The target is a bacterial cytochrome c domain-containing protein.

Target sequence: MKRYAALALMLTLTTGAAMADEPVYTVTDGYKVDANTMKGFRTWRAAACDRCHGANQEGMVGPSLVNSLKTLTKEEFVKTVRDGRLEKGMQSFGTSQQVMDNMDHLYAYLKGRSDGAITRAKVEEAK

Starting minibinder sequence: SEEDMSELDREDRRMFMRVVKEEFREIMKNGTAEEFVAYMKKNYAKAFRMNEPALMRYIRENA

Here is the predicted structure of the unmutated complex.
Amino acid sequence: MKRYAALALMLTLTTGAAMADEPVYTVTDGYKVDANTMKGFRTWRAAACDRCHGANQEGMVGPSLVNSLKTLTKEEFVKTVRDGRLEKGMQSFGTSQQVMDNMDHLYAYLKGRSDGAITRAKVEEAK
Amino acid sequence: SEEDMSELDREDRRMFMRVVKEEFREIMKNGTAEEFVAYMKKNYAKAFRMNEPALMRYIRENA
């Protein structure tokens, strides 16, 4: 009598492909980040994003990025930074080679801040 | 002091009050003045702290 075989088969069908994607960022001790995320922090400083968004992304004349990125998709983030929102006072960075070349890394740094996994605005590269 | 305020500080204050006007209009469509203050404190924390009296005056004059 093989009444338990059906339960084992259903358990094997629930293992999805969640292991296929690489994380957006990695962080240890709240501030030791991967090399690409470190490029994001350097881009953040070089573009002077803190002038309008605050050094801790808490909001100044630009909105808090730690709050905004809880709901913005990566695609919406990229569009906003590339094109700007002049009616809201955010310039376009579409002609900045440093920003455009490092857009994914900038997103990784700021997403890590918004997630709370990167607990300090100033980060260091992990060994 | 006000005498030591830079031109950038005045420009930042003007930009912030434009943000206040836009966010107030949007939030007050379906929200309250208390919700607007909480939103500004959470999402514009540094500017709110630096300019709270001007923001509260704006609410009194436009609510």

Every structure and outcome here is a computed prediction, with nothing measured in a lab.

## Mutant 1

Binder Leu8, in helix 1, has no steady target contact, while Lys42, in helix 2, rests against target Asn67 and hydrogen-bonds to it through the backbone. Would you rate p.Leu8Glu + p.Lys42Glu as positive, negative or null for predicted affinity?

Result: Positive, most likely, and this mutant becomes the parent sequence for further changes. Binder Glu8 forms a salt bridge with target Arg51, and binder Glu42 still lies against target Asn67. The new charge pair may explain the gain, though neither change is tested alone.

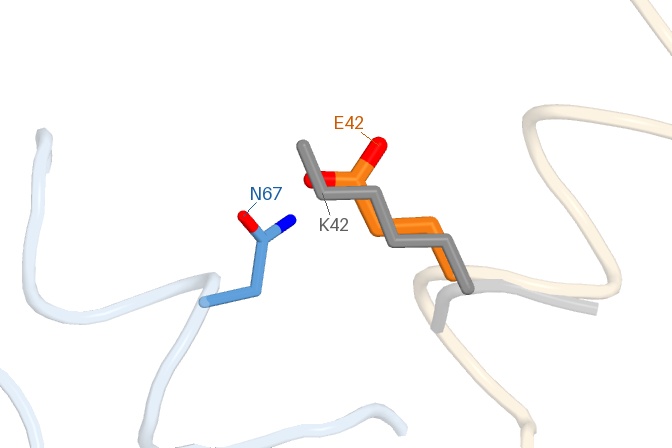
The p.Lys42Glu change beside target Asn67, with the old side chain gray, the new one orange and the target residue blue. The close-ups each come from a single predicted structure, whose polar contacts are dashed; the discussion ignores those that don't recur across predictions.

## Mutant 2

Binder Glu8 and Asp12 now both form salt bridges with target Arg51, and Asp12 also contacts target Met60. Does p.Glu8Asp + p.Asp12Ser push predicted affinity up or down?

Result: Down, so the parent sequence stays. Binder Asp8 only grazes target Arg51, and binder Ser12 hardly reaches target Met60 and Val61. Both salt bridges disappear with these shorter side chains, which probably accounts for the loss.

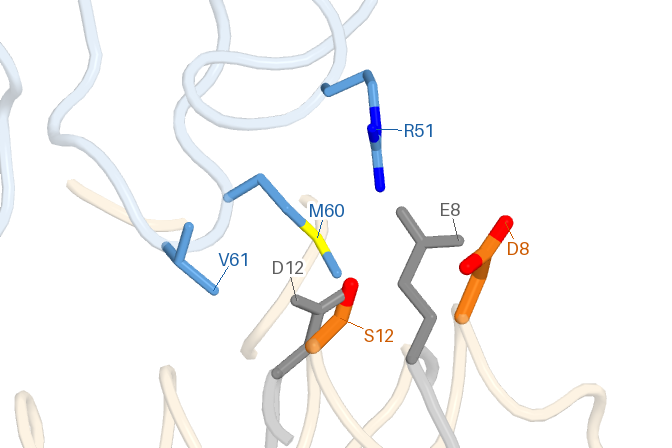
The p.Glu8Asp + p.Asp12Ser changes with target Arg51, Met60 and Val61.

## Mutant 3

In binder helix 1, Val19 brushes target Val61 and Glu23 has no steady target partner. Were the binder to carry p.Val19Phe + p.Glu23Asp, how would it compare with the parent sequence?

Result: Far worse, by prediction, and both changes are dropped. The binder can no longer be placed reliably on the target. The phenylalanine ring may be too bulky, but there are no contacts to confirm this.

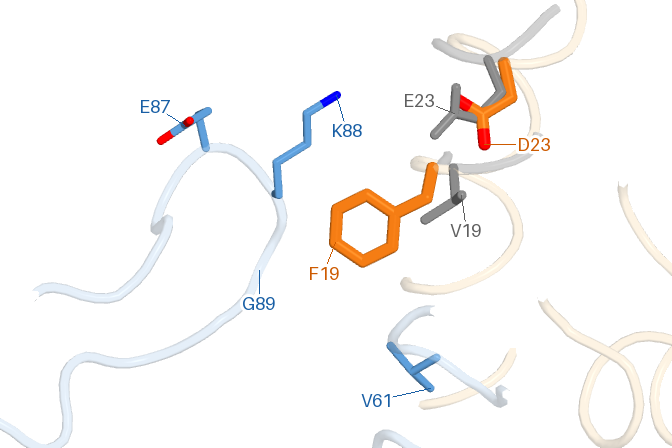
The p.Val19Phe + p.Glu23Asp changes with target Val61, Glu87, Lys88 and Gly89.

## Mutant 4

Binder Asn43, in helix 2, pairs backbones with target Ser64 and hydrogen-bonds to target Asn67. Binder Ala47, in helix 3, sits against target Met60. Is p.Asn43Tyr + p.Ala47Val positive, negative or null for predicted affinity?

Result: Strongly negative, most likely, and neither is kept. No dependable bound arrangement emerges. Both side chains grow at points of contact, so either could crowd the interface.

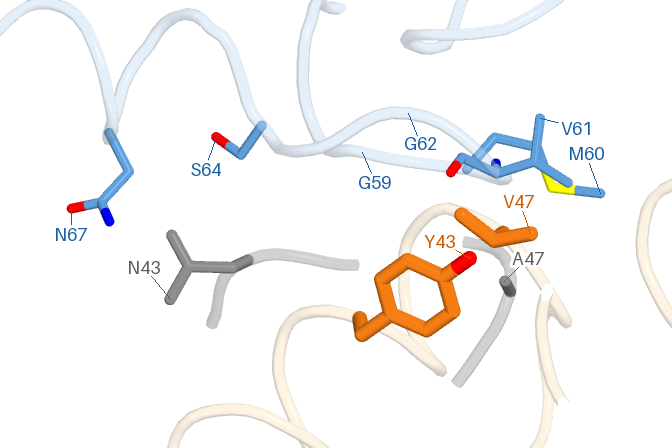
The p.Asn43Tyr + p.Ala47Val mutant overlaid on the parent's pose, near target Met60, Ser64 and Asn67.

## Mutant 5

Binder Asn43, the partner of target Ser64 and Asn67, now changes alone. In your opinion, does p.Asn43Ala move predicted affinity up or down?

Result: Sharply down, and the parent sequence stands. The binder's placement is again uncertain. Alanine is too small to crowd anything, which suggests that asparagine's polar amide matters in itself.

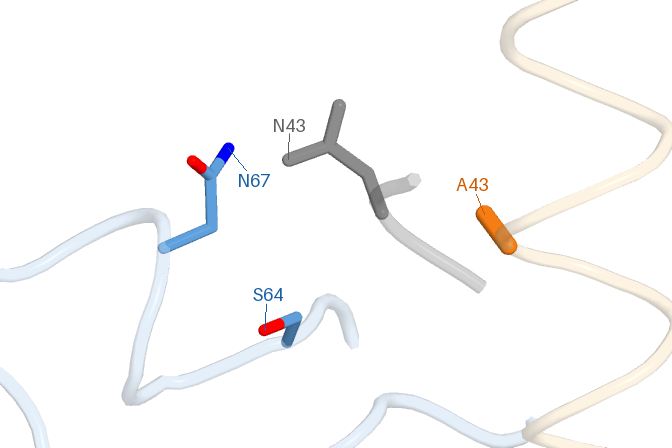
The p.Asn43Ala mutant overlaid on the parent's pose, with target Ser64 and Asn67.

## Mutant 6

In helix 1, binder Asp12 pairs with target Arg51 and touches target Met60, while binder Glu22 makes no lasting target contact. How would p.Asp12Met + p.Glu22Arg fare relative to the parent sequence?

Result: Far better, by prediction, and both changes carry forward. Binder Met12 nestles against target Arg51, Met60 and Val61, and binder Arg22 meets target Lys88. A flexible, nonpolar methionine plausibly suits this largely hydrophobic patch better than aspartate, although the two changes' contributions cannot be separated.

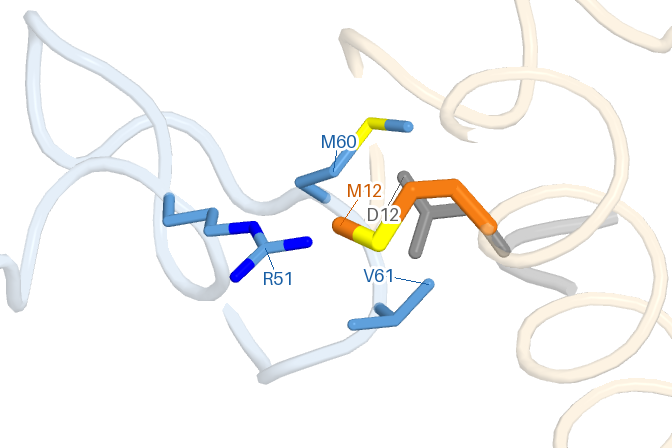
The p.Asp12Met change with target Arg51, Met60 and Val61.

## Mutant 7

Binder Ala47, whose side chain is just a methyl group, rests on target Met60. Would you call p.Ala47Arg positive, negative or null for predicted affinity?

Result: Strongly negative, most likely, so alanine stays. The modelled complex becomes unreliable. A long, charged side chain probably cannot fit against this nonpolar spot.

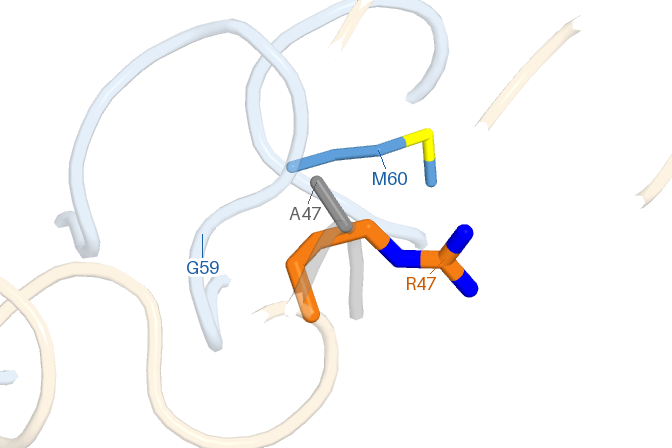
The p.Ala47Arg change with target Gly59 and Met60.

## Mutant 8

Binder Asn43 still hydrogen-bonds to target Ser64 and Asn67. Does p.Asn43His send predicted affinity up or down?

Result: Far down, and the change is discarded. Binder His43 keeps the backbone bond to target Ser64 but leans on target Asn67 without a hydrogen bond. The ring, though polar, seems unable to reproduce the amide's geometry.

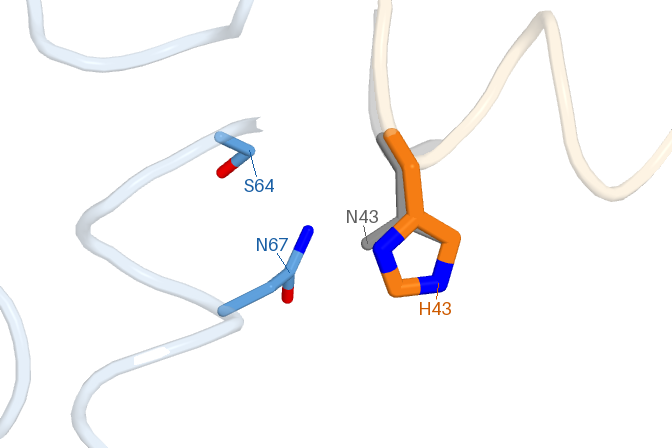
The p.Asn43His change with target Ser64 and Asn67.

## Mutant 9

Binder Met15, in helix 1, lies against target Val61. Were the binder to carry p.Met15Leu, how would it compare with the parent sequence?

Result: On par, by prediction, and methionine is retained. Leucine makes the same contact, so either of these similarly sized hydrophobic side chains appears sufficient.

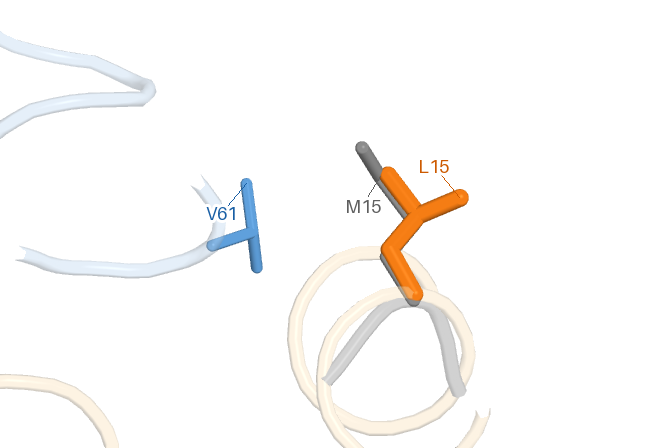
The p.Met15Leu change with target Val61.

## Mutant 10

In helix 3, binder Ala45 touches target Glu58 and pairs backbones with it and target Gly59. Binder Lys46 also bonds to that glycine's backbone and contacts target Glu58 and Met60. Is p.Ala45Ser + p.Lys46Gly positive, negative or null for predicted affinity?

Result: Null, most likely, leaving the parent sequence unchanged. Binder Ser45 hydrogen-bonds to the backbone of target Glu58, while binder Gly46 and now Ala47 pair backbones with target Gly59. These bonds may offset the lost packing.

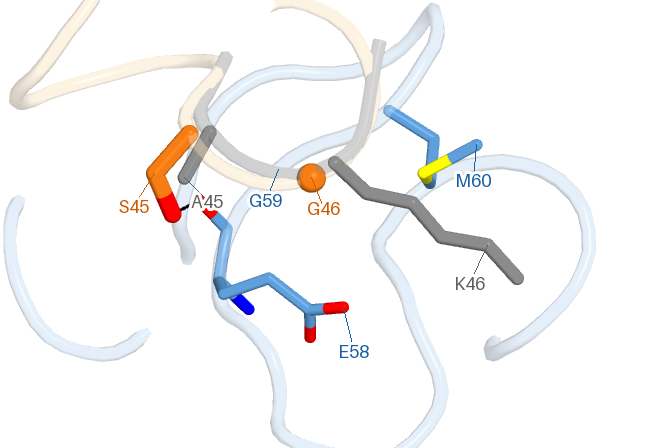
The p.Ala45Ser + p.Lys46Gly changes with target Glu58, Gly59 and Met60.

## Mutant 11

Binder Tyr44, in the loop between helices 2 and 3, covers target Val61, Gly62 and Pro63, while binder Val19 skims target Val61. Which way does p.Val19Tyr + p.Tyr44His push predicted affinity?

Result: Steeply down, and neither change survives. No trustworthy complex is predicted. A smaller, more polar ring at binder position 44 may cover the target loop poorly, or added bulk at 19 may interfere.

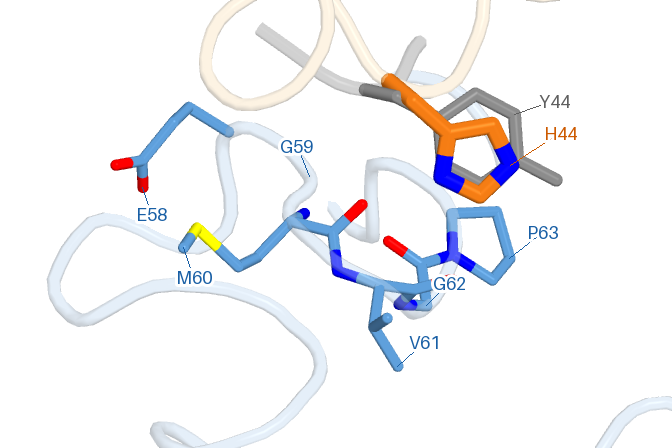
The p.Tyr44His change with target residues Glu58 through Pro63.

## Mutant 12

Binder Val19 lightly touches target Val61, and binder Ala47 abuts target Met60. How would a binder with p.Val19Asn + p.Ala47Leu fare relative to the parent sequence?

Result: Far worse, by prediction, so the pair is set aside. The binder finds no convincing placement. This fits the idea of limited room at position 47, although the polar replacement at 19 could also contribute.

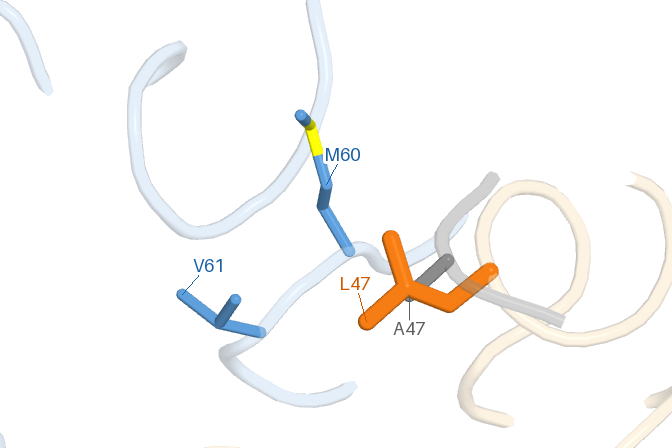
The p.Ala47Leu change with target Met60 and Val61.

## Mutant 13

Binder Asn51, in helix 3, makes no consistent target contact. Would you rate p.Asn51Phe as positive, negative or null for predicted affinity?

Result: Positive, most likely, and it joins the parent sequence. Binder Phe51 only grazes target Met60, and binder Ala45 loses its backbone bond to target Gly59. The contacts do not readily explain the gain.

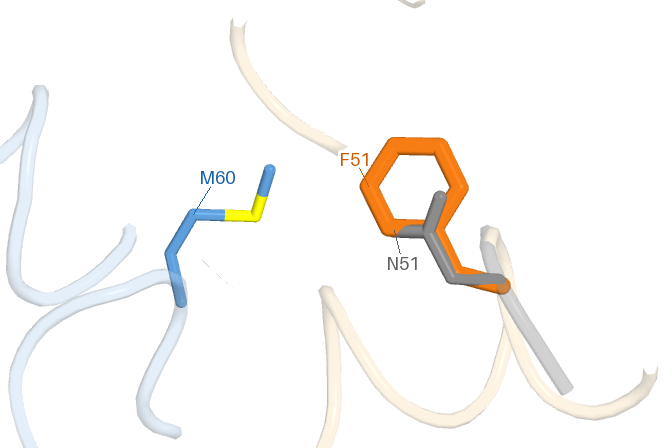
The p.Asn51Phe change with target Met60.

## Mutant 14

In the new parent sequence, binder Asn43 retains its bonds to target Ser64 and Asn67. Do you expect p.Asn43Ser to raise or lower predicted affinity?

Result: It falls, so asparagine stays. Binder Ser43 keeps the backbone bond to target Ser64, and binder Ala45 regains its bond to target Gly59. However, target Asn67 loses both its hydrogen bond to binder position 43 and its packing with binder Glu42. Serine may be too short to reach it.

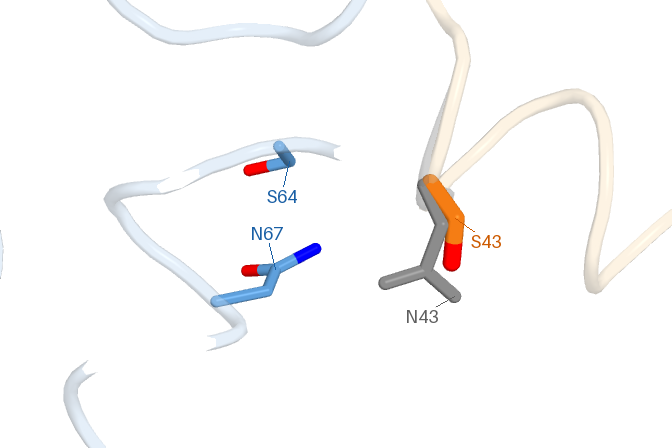
The p.Asn43Ser change with target Ser64 and Asn67.

## Mutant 15

Binder Glu42 lies against target Asn67, hydrogen-bonding to it through both backbone and side chain. Were the binder to carry p.Glu42Asn, how would it compare with the parent sequence?

Result: About level, by prediction, and glutamate remains. Binder Asn42 keeps only the backbone bond, while binder Ala45 recovers its bond to target Gly59. The glutamate side chain appears dispensable.

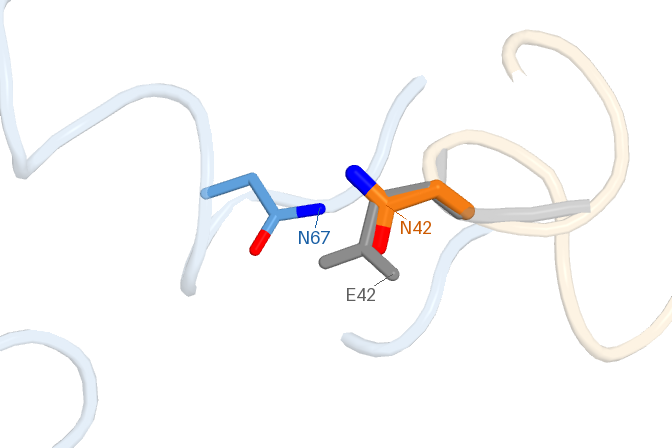
The p.Glu42Asn change with target Asn67.

## Mutant 16

Binder Met15 contacts target Val61, and binder Asn43 bonds to target Ser64 and Asn67. Is p.Met15Leu + p.Asn43Gln positive, negative or null for predicted affinity?

Result: Strongly negative, most likely, and both are dropped. The binder's position becomes uncertain. Since p.Met15Leu alone is neutral in an earlier parent sequence, glutamine is the likelier cause, its extra methylene perhaps misplacing the amide.

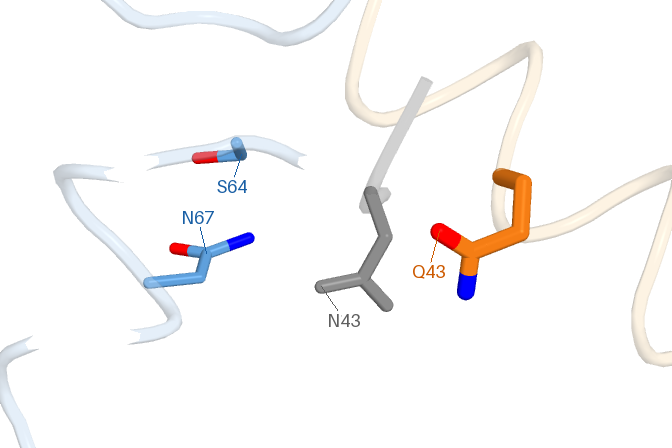
The p.Asn43Gln change overlaid on the parent's pose, with target Ser64 and Asn67.

## Mutant 17

Binder Glu42 engages target Asn67 through packing and hydrogen bonds. Does p.Glu42Ser push predicted affinity up or down?

Result: Neither direction, it seems, and the parent sequence is kept. Serine loses the packing but still hydrogen-bonds to target Asn67 through backbone and side chain, again suggesting a tolerant position.

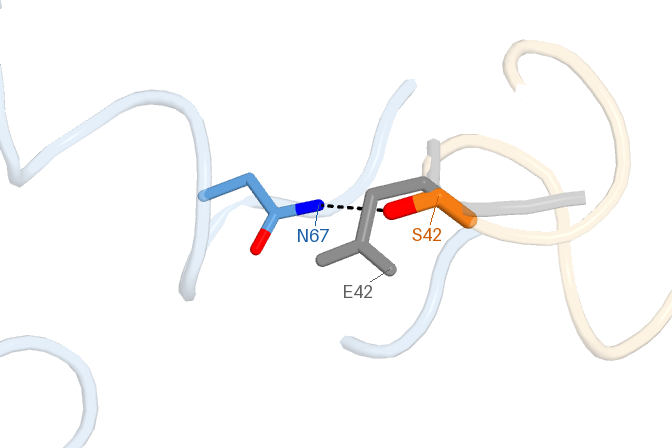
The p.Glu42Ser change with target Asn67.

## What this target wants

The best design is mutant 13, which carries p.Leu8Glu + p.Asp12Met + p.Glu22Arg + p.Lys42Glu + p.Asn51Phe and is predicted to be far better than the starting binder.

Final sequence: SEEDMSEEDREMRRMFMRVVKREFREIMKNGTAEEFVAYMKENYAKAFRMFEPALMRYIRENA

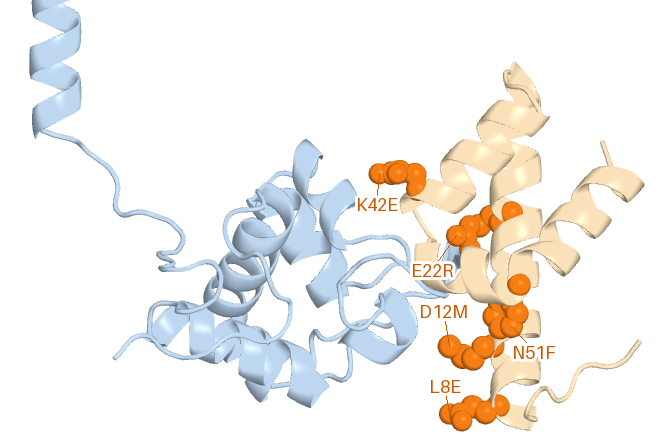
The final complex, with the target pale blue, the binder pale orange and side chains that differ from the start as orange spheres.

The predictions favor nonpolar cover for the target loop from Met60 to Pro63, supplied by binder Met12, Met15, Tyr44, Ala47 and Met50. Leucine serves equally at binder position 15, and phenylalanine helps at 51 despite little contact. Binder Met12 and Arg22 are favored as a pair, as are Glu8 and Glu42, although the Glu8 salt bridge is not among the final contacts.

They also favor backbone hydrogen bonds from binder positions 42, 43, 45 and 46 to target Asn67, Ser64, Glu58 and Gly59, respectively, alongside a salt bridge from binder Arg49 to target Glu58. Binder position 42 accepts several polar side chains, and 45 and 46 together tolerate serine and glycine.

The clearest predicted preferences in the binder are asparagine at 43 and a small alanine at 47, so avoid replacing the first or enlarging the second. Binder Val19 and Tyr44 are also best left alone, though the evidence there comes only from paired changes.